Editing a nanobody against a Clostridium MobA-like NTP transferase domain

The surface covered by the binder combined aromatic side chains on neighboring strands, an adjacent loop and a helical stretch rich in lysine. It belonged to the target, a MobA-like NTP transferase domain-containing protein from Clostridium, and the binder was a nanobody. Nothing here was measured: every structure and outcome was computed.

Target sequence: MLIKKTAIILCGGKSSKGYKNKAFLRIGEKNFLDIIIEKISNFDEIIISCSNKKIFSNYSGISKIVEDDIQDIGPISGMYKSLNESRNSKVLMLSSDMPLVREEYIKKLGIYEFDEDALITFTNGSSQPLCGVYDKKVNNIIRSLIENKNYSVKELLKYISVRYIFPKESTFFRDVNNLEDYIDICSKSMQMKEIRNNSCFIVR

Starting nanobody: QVQLQESGGGLVQAGGSLRLSCAASGSVSRLAWTTWYRQAPGKQREWVATMLARGQKLYASSVEGRFTLSRDNAKNTVYLQMNSLKPEDTAVYYCNLDQRGKDYWGQGTQVTVSS

Folding the sequences together gives this model.
Amino acid sequence: MLIKKTAIILCGGKSSKGYKNKAFLRIGEKNFLDIIIEKISNFDEIIISCSNKKIFSNYSGISKIVEDDIQDIGPISGMYKSLNESRNSKVLMLSSDMPLVREEYIKKLGIYEFDEDALITFTNGSSQPLCGVYDKKVNNIIRSLIENKNYSVKELLKYISVRYIFPKESTFFRDVNNLEDYIDICSKSMQMKEIRNNSCFIVR
Amino acid sequence: QVQLQESGGGLVQAGGSLRLSCAASGSVSRLAWTTWYRQAPGKQREWVATMLARGQKLYASSVEGRFTLSRDNAKNTVYLQMNSLKPEDTAVYYCNLDQRGKDYWGQGTQVTVSS
């Protein structure tokens, strides 16, 4: 089923412990970006937001690549530029740091109808502004935030109307910065019995 | 600067009610988010409910239908009305205020629900 929305993957950040782009960290045979792209393959448009489009050139056949060269203000800059490039008014916003968000949940976000400015994941007392759907008109407010040197995507949510959606489990919305984070998340999931279909394995 | 004071805790029998207050003093933004958390001995802190800037109220599934947020803007106070209390609601309840990129915490108030 085709989802008539744009999906944007924010790949602009460096790993906190290295020089590699976090989107290319691996879980098994696949990197984070490949894992996420599989989950959004039914969206009408796929945009990769990044700081260096050359390292994402292999993805130009399946996605538009939007380069954002503003440094040190965080994901809000990539969000601003990529929303402006979206051909759909409703836009799924995903961080490459969350490769474990379930495909069924992403599809739920994709088909959910709402009148608010955004549909945002809320789990364990925290909003997840980089796991949600925005009306691209919020870019006017994003521009004002950037102009006033307020670079917090969480602060954006305080200025717009938001519908919050609550997933059953919070563990799949944690940032994954390295193999240790992945193993920690998988270990907590494995405390549940019958983890036969788990994607949790050690990359060797 | 903001200071928070929780109050309204105490001992109550199962099925009873309590109303917690989170009173804020100082420079409180109208865009602030106020959140209740609770922590039982030996357990991790658990989200209970959040009052958002525009008056939206979000509840953890464990308390939805039993707990109700309200706000008195004149007093800069957020209330948590707790009805149909259960022994598993026993915890220290903490108020958090999030404004202008900063978190403010109160000292907590004890709620004990006896069977």
């Amino acid at each position: 089923m085709l989802i008539k929305k744009t999906a944007i993957i924010l790949c602009g950040g460096k790993s906190s412990k290295g020089y590699k782009n976090k989107a290319f960290l691996r879980i098994g045979e696949k990197n984070f970006l490949d894992i996420i792209i599989e989950k959004i393959s039914n969206f009408d448009e796929i945009i990769i937001s990044c700081s260096n489009k050359k390292i994402f050139s292999n993805y130009s056949g399946i996605s538009k690549i939007v380069e954002d060269d503003i440094q040190d203000i965080g994901p809000i800059s990539g969000m601003y530029k990529s929303l402006n490039e979206s051909r759909n008014s409703k836009v799924l916003m995903l961080s490459s740091d969350m490769p474990l968000v379930r495909e069924e949940y992403i599809k739920k976000l994709g088909i959910y109808e709402f009148d608010e400015d955004a549909l945002i994941t809320f789990t364990n007392g925290s909003s997840q502004p980089l796991c949600g759907v925005y009306d691209k008109k919020v870019n006017n407010i994003i521009r004002s935030l950037i102009e006033n040197k307020n670079y917090s995507v969480k602060e954006l949510l305080k200025y717009i109307s938001v519908r919050y959606i609550f997933p059953k489990e919070s563990t799949f919305f944690r940032d994954v910065n390295n193999l240790e984070d992945y193993i920690d998340i998988c270990s907590k999931s494995m405390q549940m019995k019958e983890i036969r279909n788990n994607s949790c394995f050690i990359v060797r | 600067q903001v200071q928070l004071q929780e109050s309204g805790g105490g001992l109550v029998q199962a099925g009873g009610s309590l109303r917690l207050s989170c009173a804020a003093s100082g420079s409180v933004s109208r865009l602030a988010w106020t959140t209740w958390y609770r922590q039982a001995p030996g357990k991790q802190r658990e989200w209970v409910a959040t009052m958002l800037a525009r008056g939206q109220k979000l509840y953890a599934s464990s308390v939805e239908g039993r707990f109700t947020l309200s706000r008195d803007n004149a007093k800069n106070t957020v209330y948590l009305q707790m009805n149909s209390l259960k022994p598993e609601d026993t915890a220290v309840y903490y108020c958090n205020l999030d404004q202008r990129g900063k978190d403010y915490w109160g000292q907590g108030t004890q709620v004990t629900v006896s069977s």

Residues were numbered sequentially along each chain, not by an antibody scheme. Each step edited the template, meaning the best nanobody so far, and was compared with it.

Step 1. L58W replaced a CDR2 leucine that packed against target F122, Y164 and F166. Compared with the template, it produced looser predicted binding. The variant had no reliable pose, though tryptophan may have been too bulky for this aromatic patch.

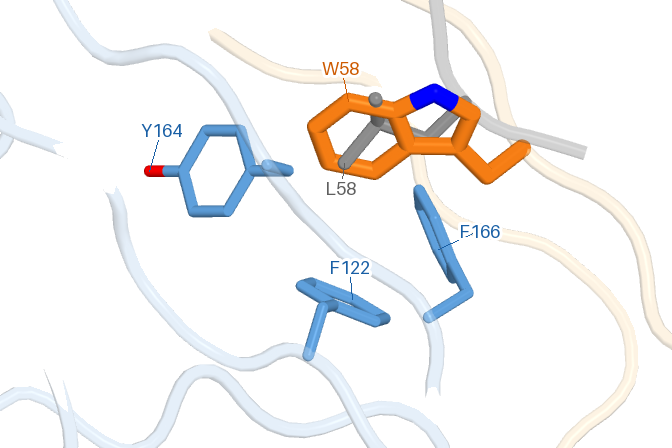
L58W beside target F122, Y164 and F166, with the old side chain gray, the new one orange and the target residues blue. In every panel, a dashed line is a polar contact in that particular model; the text counts only contacts that most of the models share.

Step 2. L58N changed the same leucine on the same aromatic patch. Its predicted consequence for complex formation was a large loss. The pose was again uncertain, but a short polar amide was probably a poor substitute for a hydrocarbon against these rings.

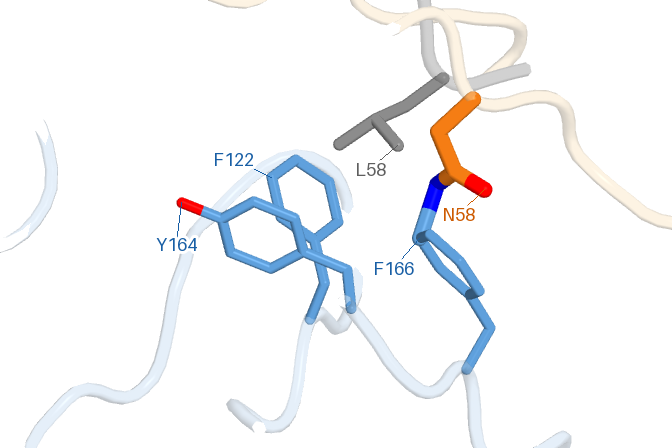
L58N with target F122, Y164 and F166.

Step 3. W33Q+A53Q replaced a CDR1 tryptophan lying against target S127, K154, L157 and K158, and a CDR2 alanine that grazed K158. Owing to these edits, the modelled complex weakened greatly. No dependable pose emerged, and the effects of the two glutamines could not be separated.

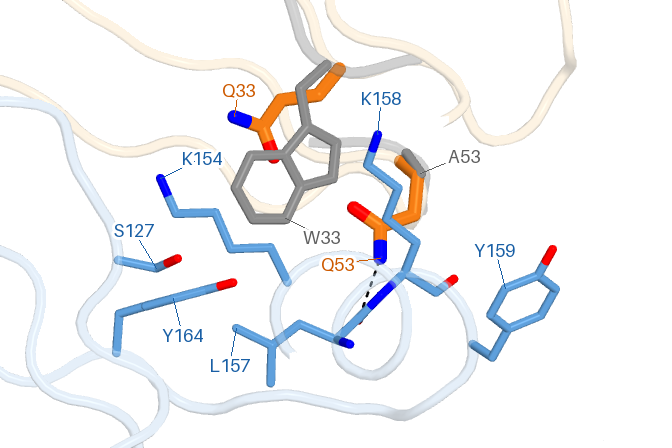
W33Q+A53Q with target S127, K154, L157, K158, Y159 and Y164.

Step 4. Q56V+D98Y altered CDR2 and CDR3. Binder Q56 had hydrogen-bonded to the backbone of target V162 and packed on Y164. Binder D98 had formed salt bridges with target K154 and K158 and a backbone hydrogen bond to K158, close to the like charge of E155. The pair gave looser predicted binding than the template. The variant could not be placed with confidence; losing either the acid or the hydrogen-bonding amide might have been responsible.

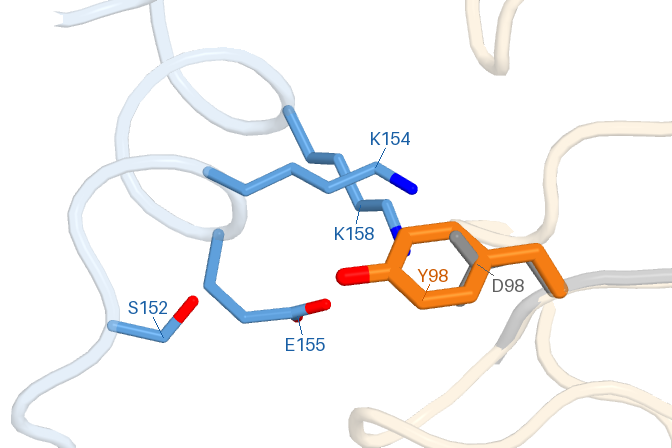
D98Y, with the variant laid onto the template's pose, near target S152, K154, E155 and K158.

Step 5. D98E lengthened the acid that bridged target K154 and K158 by one methylene group. The predicted result was a gain in binding, and the variant became the template. E98 kept the salt bridge to K158 and remained near target E155, while both it and binder W33 lost contact with K154. The longer side chain may have met K158 at a better angle, but the contacts alone did not explain the gain.

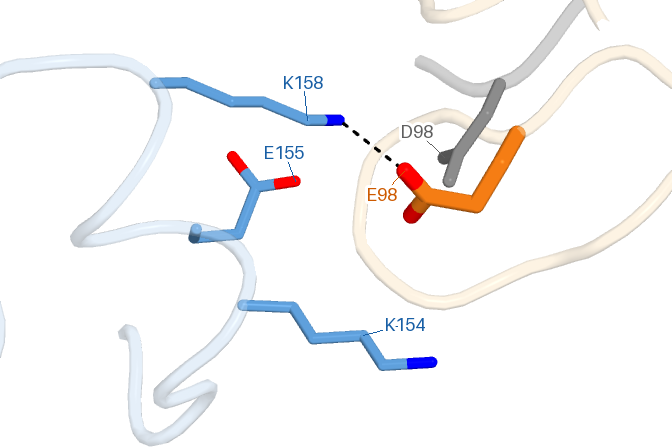
D98E with target K154, E155 and K158.

Step 6. L31E+W33G changed CDR1, where L31 packed on target Y159 and made a backbone hydrogen bond to K158, and W33 rested on target S127 and K158. With these edits, the modelled complex became much weaker. No reliable pose was found. A charge against the tyrosine or the complete loss of a side chain at 33 could each have been costly.

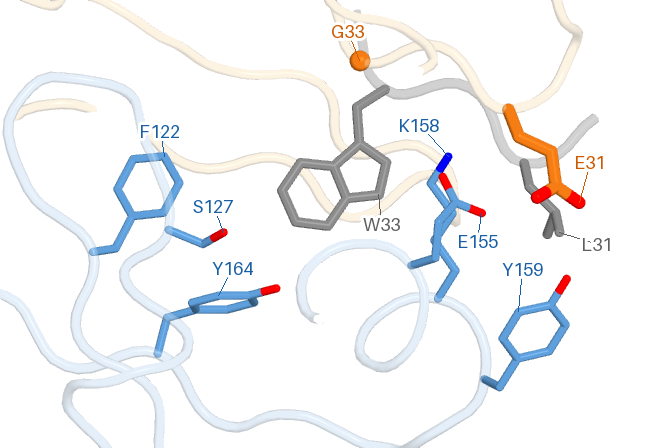
L31E+W33G with target F122, S127, E155, K158, Y159 and Y164.

Step 7. R54Q replaced a CDR2 arginine that hydrogen-bonded to the backbone of target Y159. Relative to the template, it produced looser predicted binding. Q54 made no lasting contact with the target, which suggested that the shorter, neutral side chain could not reach or hold the backbone there.

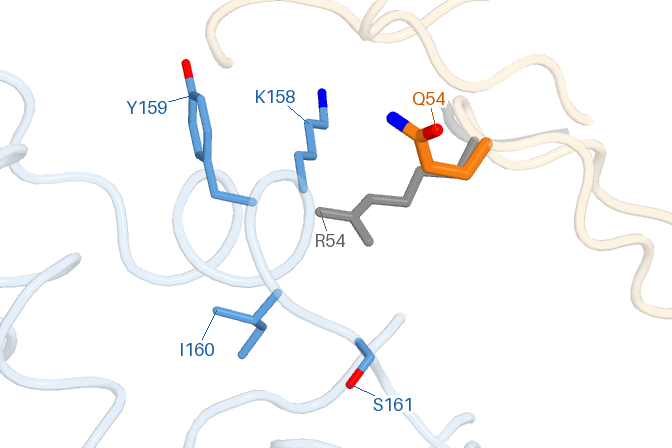
R54Q with target K158, Y159, I160 and S161.

Step 8. W33E+L58F replaced the tryptophan on target S127 and K158 and the leucine on target F122, Y164 and F166. The predicted consequence was a large gain, and both edits entered the template. E33 packed on K158, and F58 covered the same rings as leucine had. Binder T50 now packed on target F122 and hydrogen-bonded to the G125 backbone, and binder A53 settled against K158. Meanwhile, binder W47 left target F166, and binder R54 lost its bond to Y159. Phenylalanine may have fitted the rings more fully, and an acid may have suited the nearby lysines, although E33 showed no salt bridge. Neither edit could be credited alone.

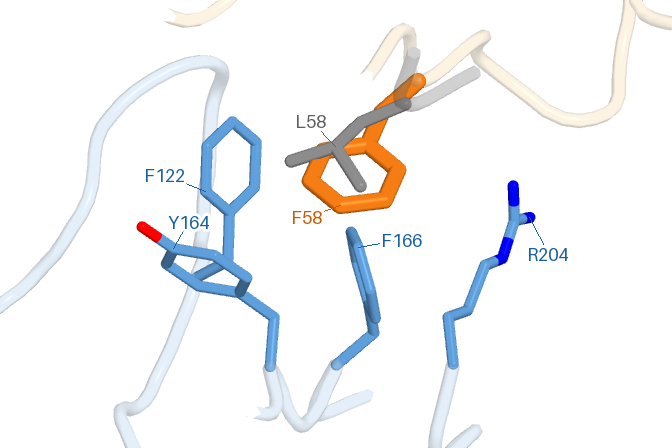
L58F with target F122, Y164, F166 and R204.

Step 9. R54K exchanged the arginine, which now packed on target K158, for another long basic residue. The modelled complex stayed about as strong as before, and the template kept R54. K54 also packed on K158 and added a hydrogen bond to the backbone of target I160. Length and positive charge, which glutamine had not matched, seemed to matter more than the particular basic group.

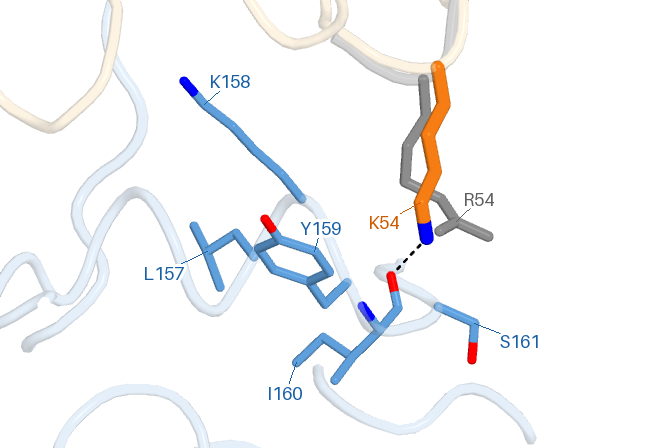
R54K with target L157, K158, Y159, I160 and S161.

Step 10. L52V+F58E altered a CDR2 leucine resting on target Y164 and the phenylalanine covering target F122, Y164 and F166. Together they produced far looser predicted binding than the template. The pose was unresolved. Burying a carboxylate against aromatic rings was a plausible cause, though the shorter valine may have contributed.

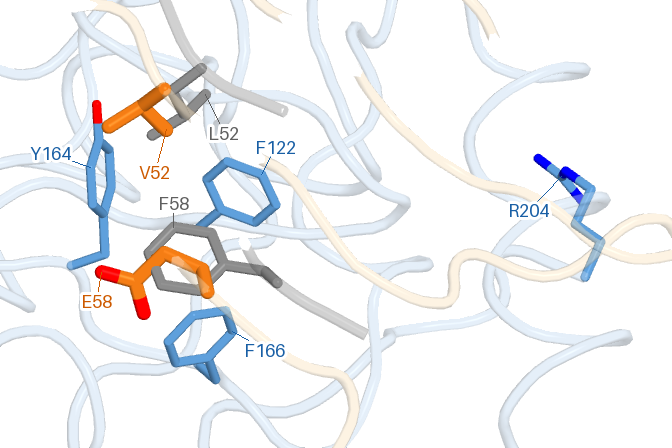
L52V+F58E with target F122, Y164, F166 and R204.

Step 11. L52F+R100M replaced the leucine on target Y164 and a CDR3 arginine that made a backbone hydrogen bond to target E155. The predicted effect on complex formation was a loss. F52 reached target F122 as well as Y164, and M100 kept the backbone bond. Binder R54 gained packing on target I160 and binder Q56 bonded to the V162 backbone, but binder T50 lost its bond to target G125. The larger ring may have shifted CDR2, or the positive charge near E155 may have been missed.

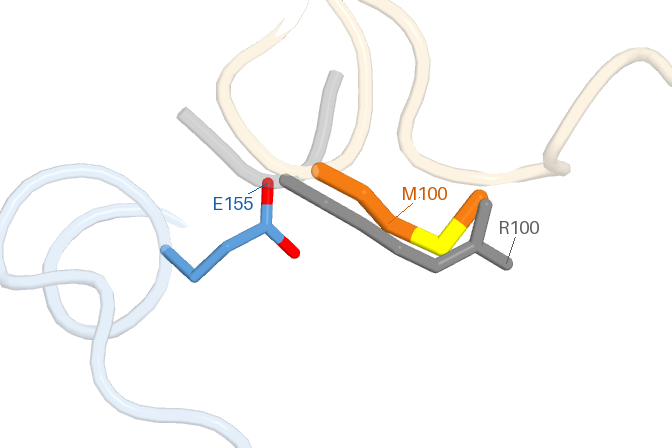
R100M with target E155.

Step 12. G101Y added a ring to a CDR3 glycine that only brushed target S152 and E155. Owing to this edit, the modelled complex weakened. Y101 packed on S152, so the new contact evidently did not pay for some other cost, perhaps crowding or the loss of a backbone shape that glycine allowed.

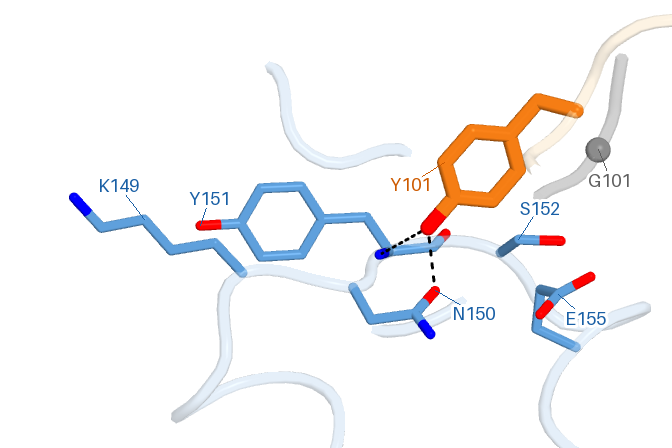
G101Y with target K149, N150, Y151, S152 and E155.

Step 13. R100K+G101T changed the arginine with the backbone bond to target E155 and the glycine grazing target S152 and E155. The variant was predicted to bind more loosely than the template. K100 lost that bond and only skimmed target E155 and K158, T101 remained marginal, and binder L31 no longer packed on K158. Since the charge was preserved, a shift in CDR3 seemed a possible cause.

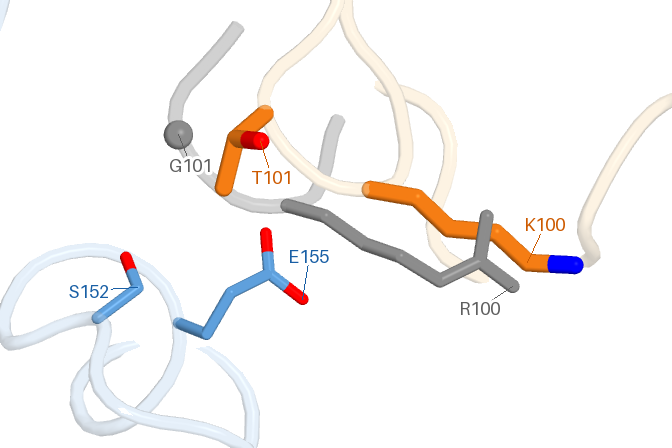
R100K+G101T with target S152 and E155.

Step 14. R54N+G101Q replaced the arginine against target K158 and the glycine near target S152 and E155. The predicted consequence was a large loss of binding. No trustworthy pose was obtained, but each edit resembled an earlier unfavorable one: a neutral amide at 54 and a side chain at 101.

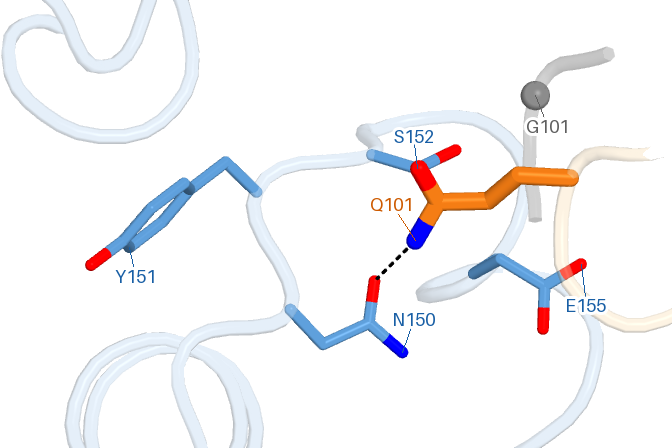
G101Q with target N150, Y151, S152 and E155.

Step 15. E98R+G101V reversed the charge that paired with target K158 near E155, and replaced the glycine beside target S152. Through these edits, the modelled complex weakened sharply. R98 made no salt bridge and sat near the like charge of target K154, V101 hardly met S152, and binder R100 lost its backbone bond to E155. Repulsion probably contributed, although the valine's share was unknown.

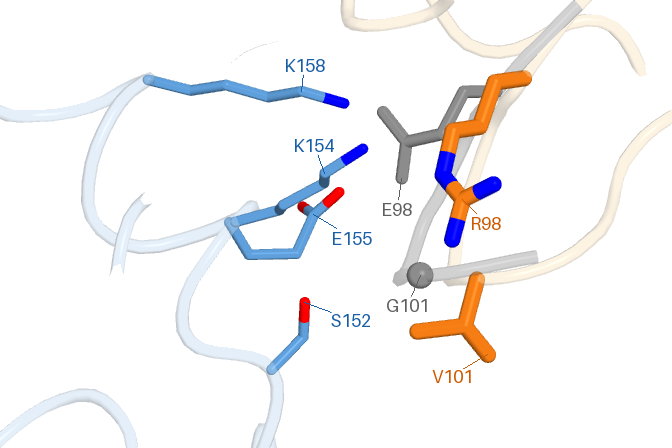
E98R+G101V with target S152, K154, E155 and K158.

Step 16. Q56R+G101R put arginines in place of the glutamine packed on target Y164 and the glycine brushing target S152 and E155. Against the template, the pair gave looser predicted binding. R56 kept the Y164 packing and bonded to the target V162 backbone, while R101 packed on S152. Binder R100 again lost its bond to E155, so disturbance of CDR3 may have outweighed the added contacts.

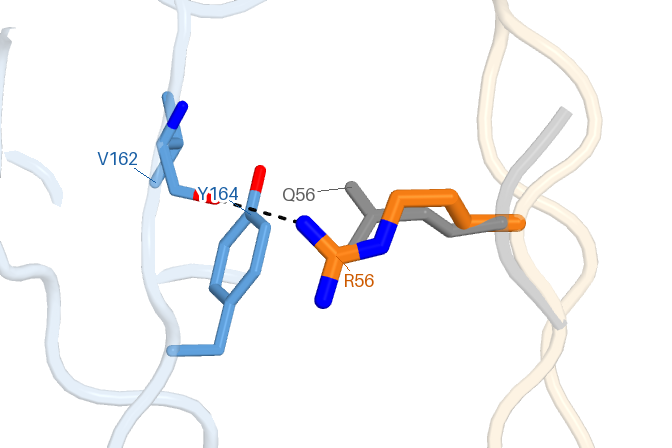
Q56R with target V162 and Y164.

Step 17. F58H changed the ring that lay against target F122, Y164 and F166. The predicted result was a loss of binding. H58 packed only on F166. Being aromatic was apparently not enough, as the smaller, more polar imidazole left much of the patch uncovered.

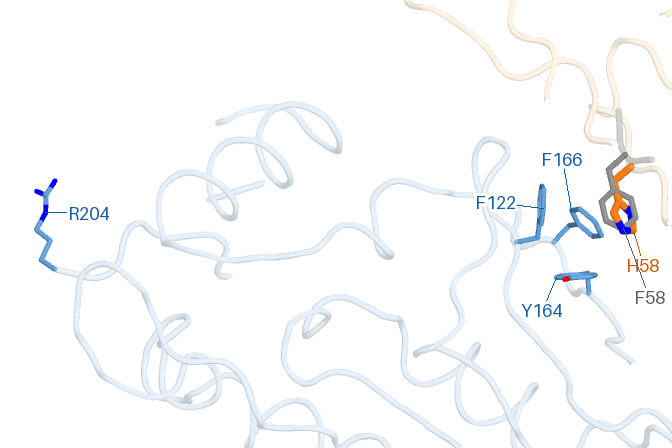
F58H with target F122, Y164, F166 and R204.

Step 18. Q56E+F58L acidified the glutamine on target Y164 and restored leucine against target F122, Y164 and F166. Owing to the pair, the modelled complex weakened greatly. E56 made only glancing contact with target V162 and Y164, while L58 packed on the same rings as before. Binder R54 gained packing on target I160, but binder T50 lost its bond to G125. That bond had first appeared alongside F58, hinting that phenylalanine helped seat CDR2, though the acid at 56 could also have caused the loss.

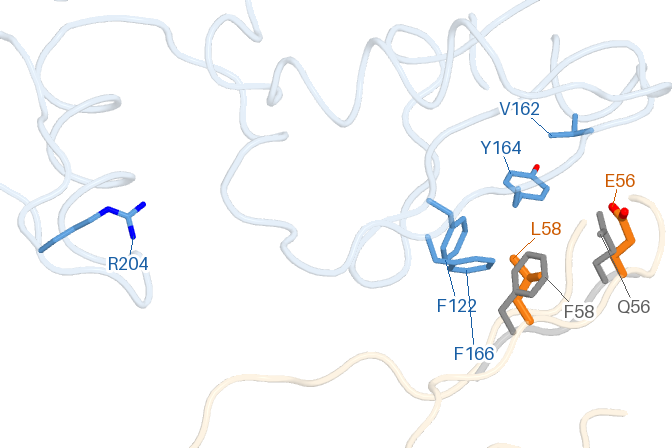
Q56E+F58L with target F122, V162, Y164, F166 and R204.

The best design overall was the template from step 8, carrying W33E+L58F+D98E. It had a confidently modelled interface and was predicted to bind far more tightly than the starting nanobody.

Final nanobody: QVQLQESGGGLVQAGGSLRLSCAASGSVSRLAETTWYRQAPGKQREWVATMLARGQKFYASSVEGRFTLSRDNAKNTVYLQMNSLKPEDTAVYYCNLEQRGKDYWGQGTQVTVSS

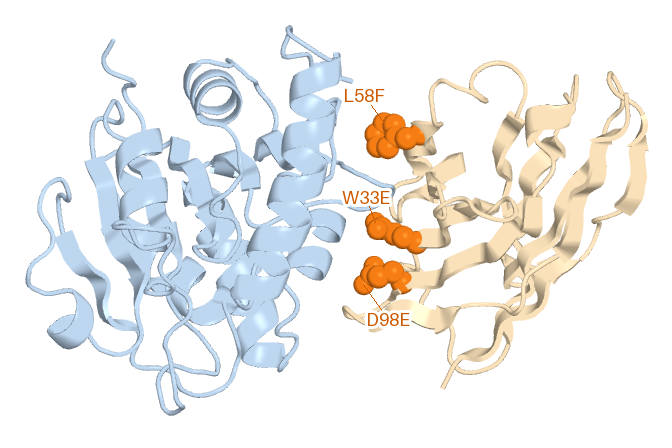
The whole final complex, with the target pale blue, the binder pale orange and the side chains that differ from the start as orange spheres.

The predictions favored a binder that covered the target's aromatic patch and surrounded its K158. Against target F122, Y164 and F166, binder position 58 suited a medium-sized nonpolar side chain, with phenylalanine in the best design and L52 and Q56 beside it on Y164. Binder Y37, W47 and T50 held the target loop at N124 and G125, though they were never varied. Around target K158, the predictions favored glutamate at binder position 98 and arginine or lysine at 54, with L31, E33 and A53 supplying packing; the value of E33 was never isolated from that of F58. Binder R100 made a backbone bond to target E155, and glycine was preferred at 101.

The predictions disfavored tryptophan or polar residues at binder position 58, a neutral amide at 54 and, in combined edits, removal or reversal of the charge at 98. Every variant with a side chain at 101 was also predicted to bind more weakly, even when that side chain added a contact.